Biochemist: The target is the control protein C.SmaI from Enterobacterales: MPDADICFMDIKEILAENVRSYRNINNLSQEQLAEISGLHRTYIGSVERKERNVTLSTLIILAKALNTSVPKLLTRQGLKNEQG

The starting antibody Fv, with heavy (HC) and light (LC) chains each numbered sequentially, is: VH: EVQLQQSGPELVQPGASVKISCKTSGYTFTDYAIHWVKQSHGKSLEWIGGISPYNGRISYKQSFKDKATLTVDKSSSTAYMELNSLTSEDSAVYYCATYYQLYWGQGTLVTVSA VL: DILLTQSPAILSVSPGERVSFSCRASQSVDDELHWFQQRINGSPRLLIEYVSTLVSGIPSRFSGSGSGTDFTLTINSVESEDIADYYCQQDYSNPQTFGSGTKLEIK

This is the structural model for those sequences.
Amino acid sequence: MPDADICFMDIKEILAENVRSYRNINNLSQEQLAEISGLHRTYIGSVERKERNVTLSTLIILAKALNTSVPKLLTRQGLKNEQG
Amino acid sequence: EVQLQQSGPELVQPGASVKISCKTSGYTFTDYAIHWVKQSHGKSLEWIGGISPYNGRISYKQSFKDKATLTVDKSSSTAYMELNSLTSEDSAVYYCATYYQLYWGQGTLVTVSA
Amino acid sequence: DILLTQSPAILSVSPGERVSFSCRASQSVDDELHWFQQRINGSPRLLIEYVSTLVSGIPSRFSGSGSGTDFTLTINSVESEDIADYYCQQDYSNPQTFGSGTKLEIK
Repeated sequence: MPDADICFMDIKEILAENVRSYRNINNLSQEQLAEISGLHRTYIGSVERKERNVTLSTLIILAKALNTSVPKLLTRQGLKNEQG
Repeated sequence: EVQLQQSGPELVQPGASVKISCKTSGYTFTDYAIHWVKQSHGKSLEWIGGISPYNGRISYKQSFKDKATLTVDKSSSTAYMELNSLTSEDSAVYYCATYYQLYWGQGTLVTVSA
Repeated sequence: DILLTQSPAILSVSPGERVSFSCRASQSVDDELHWFQQRINGSPRLLIEYVSTLVSGIPSRFSGSGSGTDFTLTINSVESEDIADYYCQQDYSNPQTFGSGTKLEIK
């Protein structure tokens, strides 16, 4: 049986990495993502620093702003070589 | 190995235009924004703008909005920056960078002479 | 525009010494603060991203710290190959900006 036990720390890391990666692919600053998503810039920062559990509604907002989908935000995509 | 190979040095007259190329290899071109940076002799680095090869979204520093034009060619994995109406203040080394600015081109020297 | 003020302009140290580079932002840049090295005739080289994350392949003698508006790059034991200019850079808000740089000299 594969270990499908992704802990909360792994999910926060995956989301943070994907938000940064999709911001980069769309050429968006953190401030610009806040503007187009309607989320506060400190909220965006906290997501990227792995400090926040987001709601499904927030995931939908982020996915739309980043021109992607909720499943992609929660799945390792390999869009950046990460060292940790 | 990721490489960004920029076009060679340019010696141009005031009022002319120059188009600098930045050919990329070793990674998926559309996955990362490309940024352009100016460095005048003996001075710090100045961001010009960036472009997404994925969807074409462009941002410029305001002072470069009428000076620089950023484009990409997906078929050749090449980014371009055109500088118009050149003056001596445009003489500098110009860099392209990608992959969260991990990879930089070698720089293109532009010299504007009378 | 967010101004990044680096100090001092020149650091002159002996090999093996610990050295610190200061960068102050005119407003919060969250953790979107990065450090670059530029050797003479070279392109900028990313050392540290997001305040404190060491880029793969950069020697462990380099480290970064700080938050909000005050940031520090540290070399814990300077080597001769570290002779370069060092720049901080923010991409929290457009336009992205760089500090004026600190030149490291080795006695």

Structural biologist: All structures here are computed, so every effect on binding is a prediction rather than a measurement.

Biochemist: The first variant combines HC Y99->N, HC Y100->H and LC E32->R. Y99 grazes target K80, Y100 hydrogen-bonds to target S21, and E32 forms a salt bridge with target R23. Say whether these mutations raise predicted binding.

Structural biologist: They don't; they lower it sharply, leaving no reliable model of the complex. An arginine facing R23 could be repelled, but any of the three may contribute.

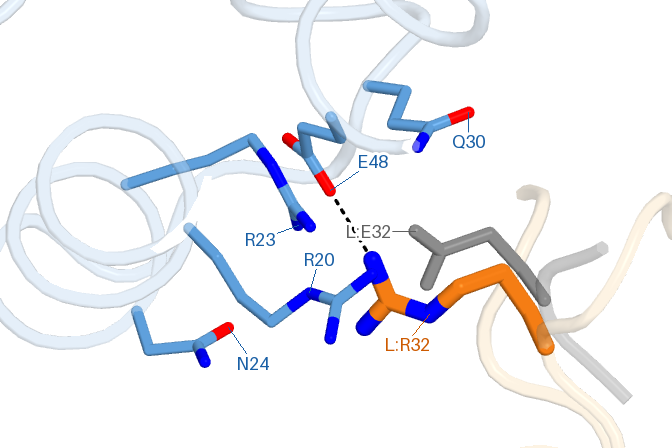
LC E32->R near target R20, R23, N24, Q30 and E48, with the old side chain gray, the new one orange and the target blue. Here and below, any dashes link polar atoms that lie close in one sampled model; the description keeps to bonds found in a majority of the models.

Biochemist: HC Y100 also lies against target N24 and K80. Tell me if Y100->T alone compromises binding.

Structural biologist: Yes, predicted binding is compromised. Threonine only brushes N24, and HC A33 loses its hold on that residue. In these surroundings, it seems too short to replace the ring's contacts.

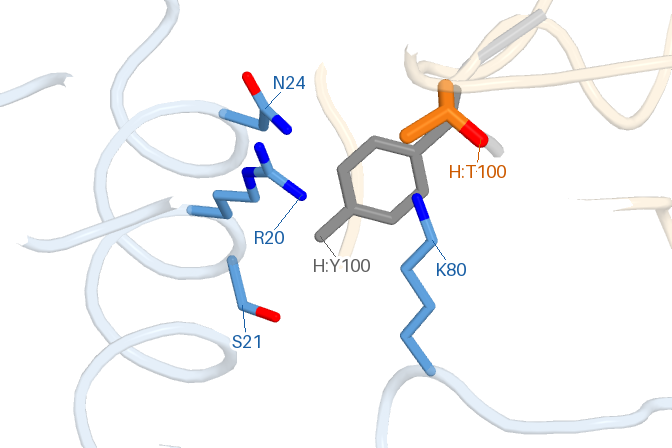
HC Y100->T with target R20, S21, N24 and K80.

Biochemist: HC S52 hydrogen-bonds to the backbone of target I25, while LC Y92 rests against target Q30 and R41. Predict the consequence of HC S52->A with LC Y92->D for target engagement.

Structural biologist: Probably far weaker engagement, with no dependable binding arrangement. Losing either the serine hydroxyl or the aromatic surface might explain it.

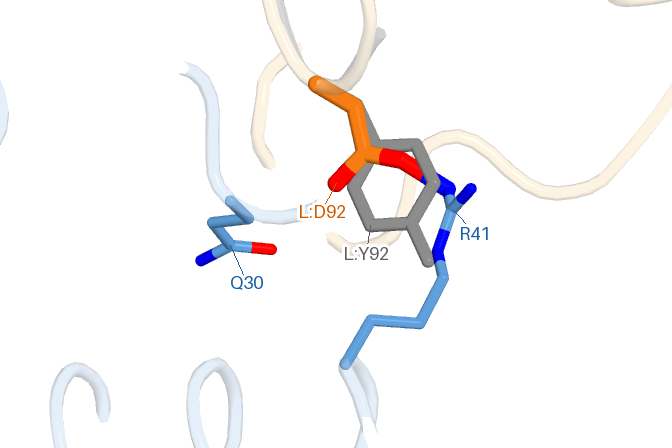
LC Y92->D with target Q30 and R41.

Biochemist: Next come HC A33->P, HC S59->L and LC S56->G. A33 hydrogen-bonds through its backbone to target N24, S59 bonds to target N27, and S56 skims target Q83. Do they raise binding?

Structural biologist: No, predicted binding falls steeply, and the placement of the antibody is uncertain. Proline lacks a backbone NH and leucine lacks a hydroxyl, so both plausibly remove hydrogen bonds.

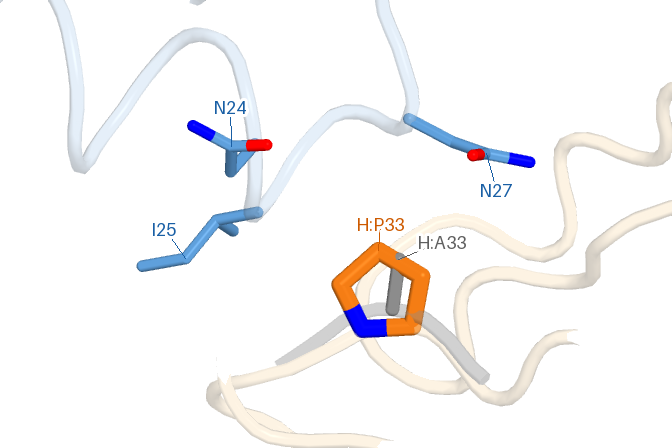
HC A33->P with target N24, I25 and N27.

Biochemist: HC Y32 leans on target L79 and hydrogen-bonds to its backbone. Tell me if Y32->S compromises binding.

Structural biologist: It doesn't; it strengthens it in the model, and this becomes the reference. Serine hydrogen-bonds to target N24, and neighboring HC A33 gains a backbone-to-backbone bond with the same residue. The smaller side chain probably lets CDR-H1 settle against N24.

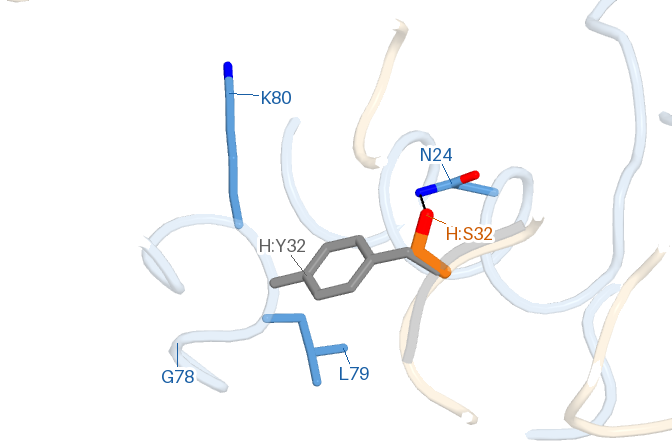
HC Y32->S with target N24, G78, L79 and K80.

Biochemist: Now take HC A33->S, LC E32->N and LC D91->S. A33 holds target N24 through its backbone, E32 pairs with target R23 but sits near target E48, and D91 lightly touches target S29 and Q30. What do you predict for engagement?

Structural biologist: Probably stronger engagement, so all three enter the reference. S33 keeps the backbone bonds and adds side-chain bonds to N24. N32 hydrogen-bonds to R23 and Q30, while S91 remains peripheral. The added hydroxyl and the removal of negative charge near E48 could both help, but their effects can't be separated.

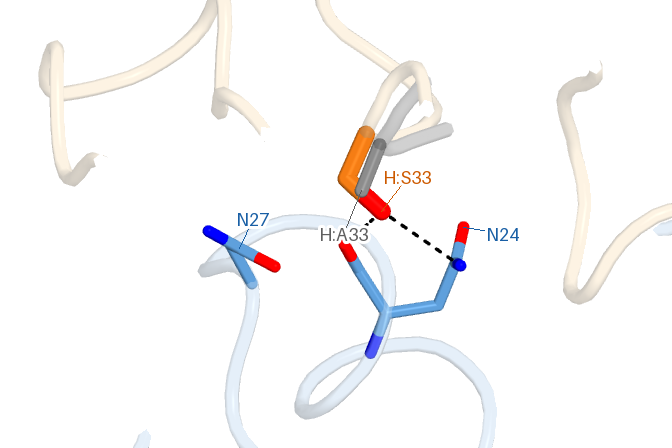
HC A33->S with target N24 and N27.

Biochemist: HC T30 grazes target I25, and HC R57 contacts target N27 and L28. Say whether T30->E with R57->Y raises binding.

Structural biologist: It doesn't; predicted binding is about flat, and the reference stands. E30 stays marginal. Y57 still touches N27 and hydrogen-bonds to target Q32, perhaps offsetting the lost L28 contact and backbone bond to N27.

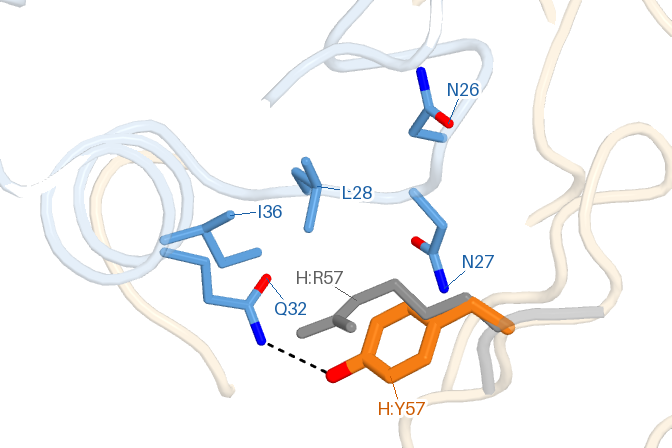
HC R57->Y with target N26, N27, L28, Q32 and I36.

Biochemist: In the reference, HC Y99 contacts target L79 and K80, and HC Y100 bonds to the backbone of target R20 and N24. Tell me if Y99->G with Y100->T compromises binding.

Structural biologist: It doesn't; predicted binding improves, making this the reference. Both new residues hydrogen-bond to target E82 through their backbones, and the threonine side chain bonds to it too. HC Y27 and S32 also engage E82, while HC D31 reaches target N81. Removing the rings apparently opens a polar pocket for the glutamate. Since Y100->T alone was unfavorable earlier, its value probably depends on G99, the intervening mutations, or both.

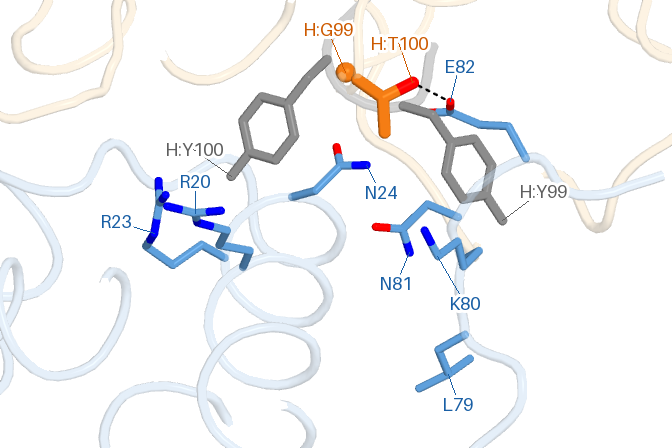
HC Y99->G and Y100->T with target R20, N24, L79, K80, N81 and E82.

Biochemist: HC S33 is hydrogen-bonded to target N24, and LC Y92 lies along target Q30, E31 and R41. Predict the consequence of HC S33->P with LC Y92->D.

Structural biologist: Probably much weaker engagement. D92 forms a salt bridge with R41 but gives up the packing against Q30 and E31. P33 makes no hydrogen bonds to N24, and HC S32 loses its bond there too. The new charge pair seems unable to repay those losses.

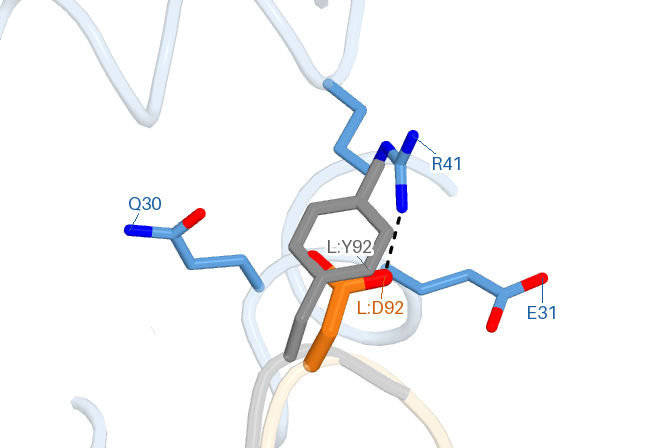
LC Y92->D with target Q30, E31 and R41.

Biochemist: Consider HC S33->M at that N24 contact, together with LC S93->N, where serine hydrogen-bonds to target E31. Say whether they raise binding.

Structural biologist: They don't; modeled binding drops heavily. Methionine retains only part of the backbone bonding to N24. N93 bonds to target R41 instead of E31, and LC Y92 loses its backbone bond with E31. Position 33 may need to be small and polar, though either mutation could be responsible.

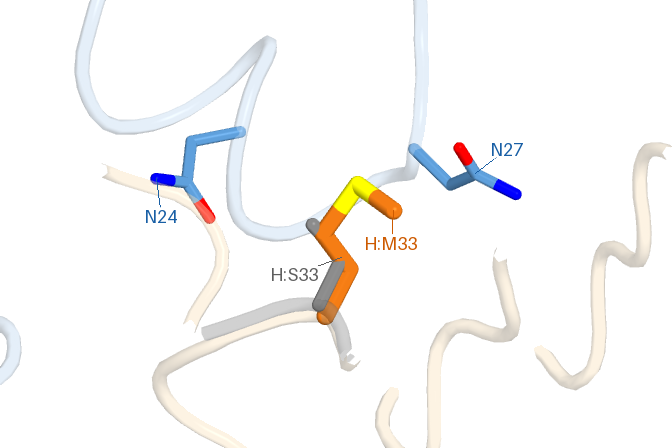
HC S33->M with target N24 and N27.

Biochemist: HC I51 and I58 make only glancing contact with target N27. Tell me if I51->S with I58->H compromises binding.

Structural biologist: Yes, it is predicted to. The new residues are just as marginal, so their own contacts don't explain it. However, HC R57 loses its N27 bond and its contact with target L28, suggesting that the isoleucines support the shape of CDR-H2.

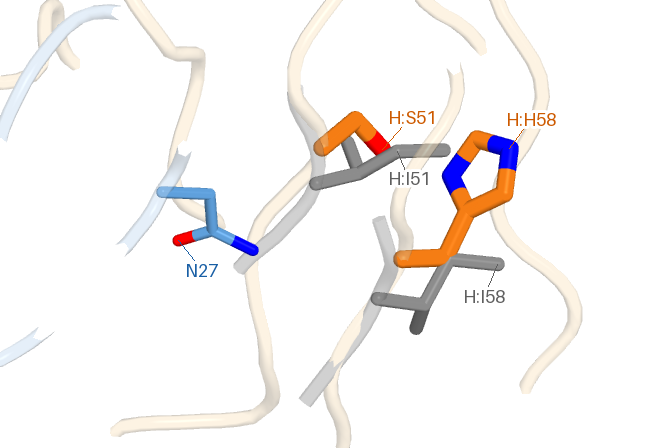
HC I51->S and I58->H with target N27.

Biochemist: HC D31 and G99 use their backbones to bond to target N81 and E82, respectively. What do you expect from D31->R with G99->I?

Structural biologist: Probably weaker engagement. R31 settles against target L79, and I99 just brushes target N24 and K80. Both backbone bonds go, and HC S32 releases E82, although LC E49 gains a salt bridge with K80. A branched side chain at 99 may crowd the glutamate's pocket, but the arginine could matter too.

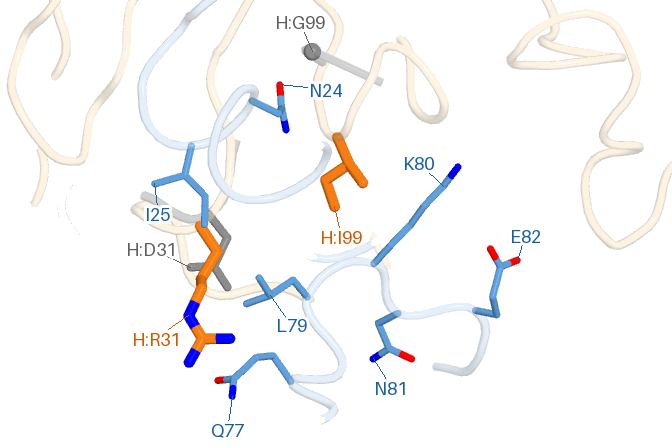
HC D31->R and G99->I with target N24, L79, K80, N81 and E82.

Biochemist: Take LC S93->G alone, removing the side chain that bonds to target E31. Does it raise binding?

Structural biologist: It doesn't; predicted binding is essentially unchanged, so serine stays. Glycine hardly touches target S29 and E31, while LC Y92 gains a backbone bond with target Q30. The serine's bond appears dispensable, or readily compensated.

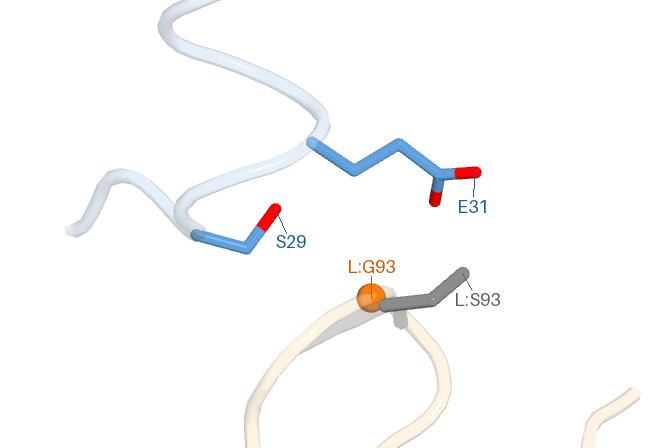
LC S93->G with target S29 and E31.

Biochemist: HC S32 now bonds to both target N24 and E82. Tell me if the reversion S32->Y compromises binding.

Structural biologist: Yes, severely, according to the model. Tyrosine only grazes N24, HC S33 loses its backbone-to-backbone bond there, and HC Y27 and D31 lose target E82 and N81. The ring is probably too bulky for this junction, consistent with the earlier gain from serine.

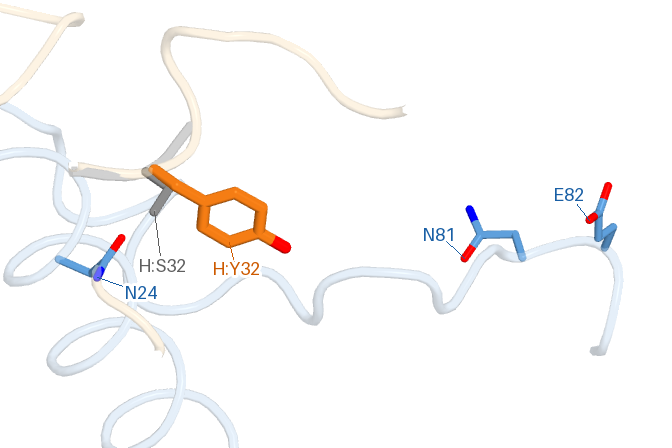
HC S32->Y with target N24, N81 and E82.

Biochemist: HC G26 skims target Q83 and G84, and LC D30 forms a salt bridge with target R49. Predict the consequence of HC G26->L with LC D30->F.

Structural biologist: Probably far weaker engagement. L26 makes no lasting contact, and F30 lies against target R41 and T42, leaving LC D31 to pair with R49. HC D31 and S32 also let go of target N81 and E82. Replacing glycine may distort CDR-H1, and losing the aspartate may add to the cost.

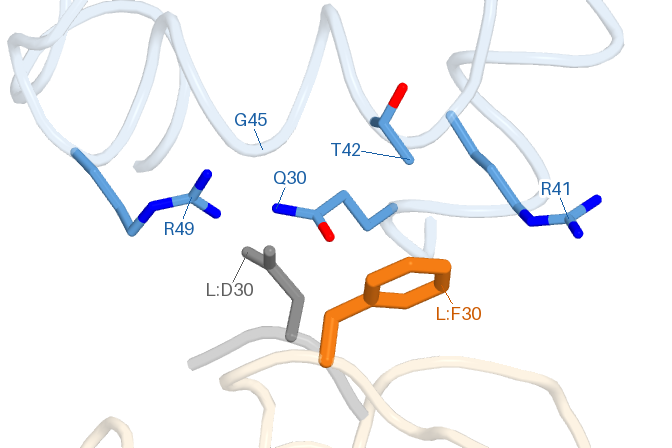
LC D30->F with target Q30, R41, T42, G45 and R49.

Biochemist: HC S33 holds target N24, and HC Y54 rests on target I25. Say whether S33->N with Y54->L raises binding.

Structural biologist: It doesn't; predicted binding is much lower. Leucine preserves the I25 contact. Asparagine bonds to target N27 but keeps only some of the N24 bonds, and the rest of CDR-H1 loses contact with target N81 and E82. Even a polar residue may be too large here, though Y54->L isn't excluded as the cause.

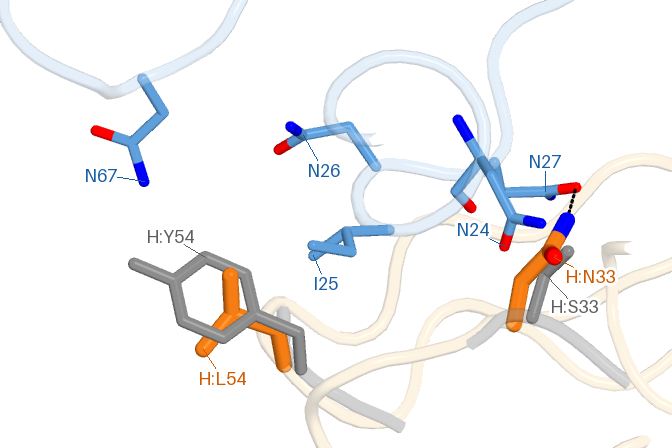
HC S33->N and Y54->L with target N24, I25, N26, N27 and N67.

Biochemist: Which design comes out best overall?

Structural biologist: The reference carrying HC Y32->S, A33->S, Y99->G and Y100->T, plus LC E32->N and D91->S. It is predicted to bind far better than the start, with a confidently modeled interface.

Its sequence is: VH: EVQLQQSGPELVQPGASVKISCKTSGYTFTDSSIHWVKQSHGKSLEWIGGISPYNGRISYKQSFKDKATLTVDKSSSTAYMELNSLTSEDSAVYYCATGTQLYWGQGTLVTVSA VL: DILLTQSPAILSVSPGERVSFSCRASQSVDDNLHWFQQRINGSPRLLIEYVSTLVSGIPSRFSGSGSGTDFTLTINSVESEDIADYYCQQSYSNPQTFGSGTKLEIK

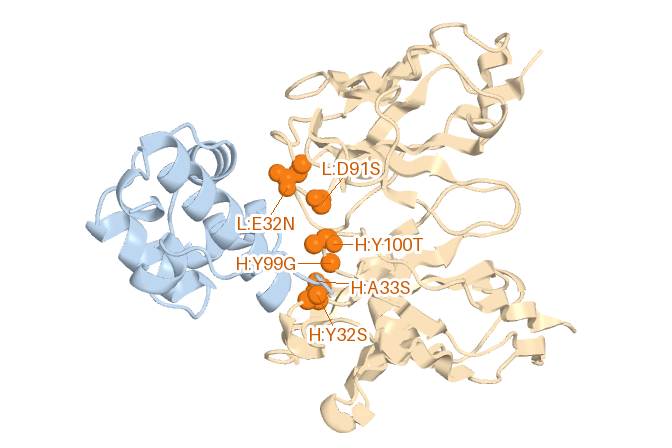
The final complex, with the target pale blue, the binder pale orange and side chains that differ from the start as orange spheres.

Biochemist: So what does this target want from a binder?

Structural biologist: The predictions favor small residues that bring hydroxyls and backbone close to target N24 and E82. That means serines at HC 32 and 33, and glycine at HC 99 together with threonine at HC 100, with HC T98 also bonding to E82. The evidence is clearest for S32, which was changed alone in both directions.

Around that center, the favored design keeps polar HC S52, N55 and S59 along target I25 to N27. Acidic LC D30 and D31 face target R49 and R20, neutral LC N32 bonds to target Q30, and aromatic LC Y92 covers target Q30, E31 and R41. HC 30, HC 57 and LC 93 appear more tolerant.

The predictions argue against tyrosine at HC 32. Less certainly, because the mutations came in groups, they disfavor proline or larger residues at HC 33, bulk at HC 99 beside T100, aspartate at LC 92, and replacing the glycine and isoleucines that may shape the heavy-chain loops.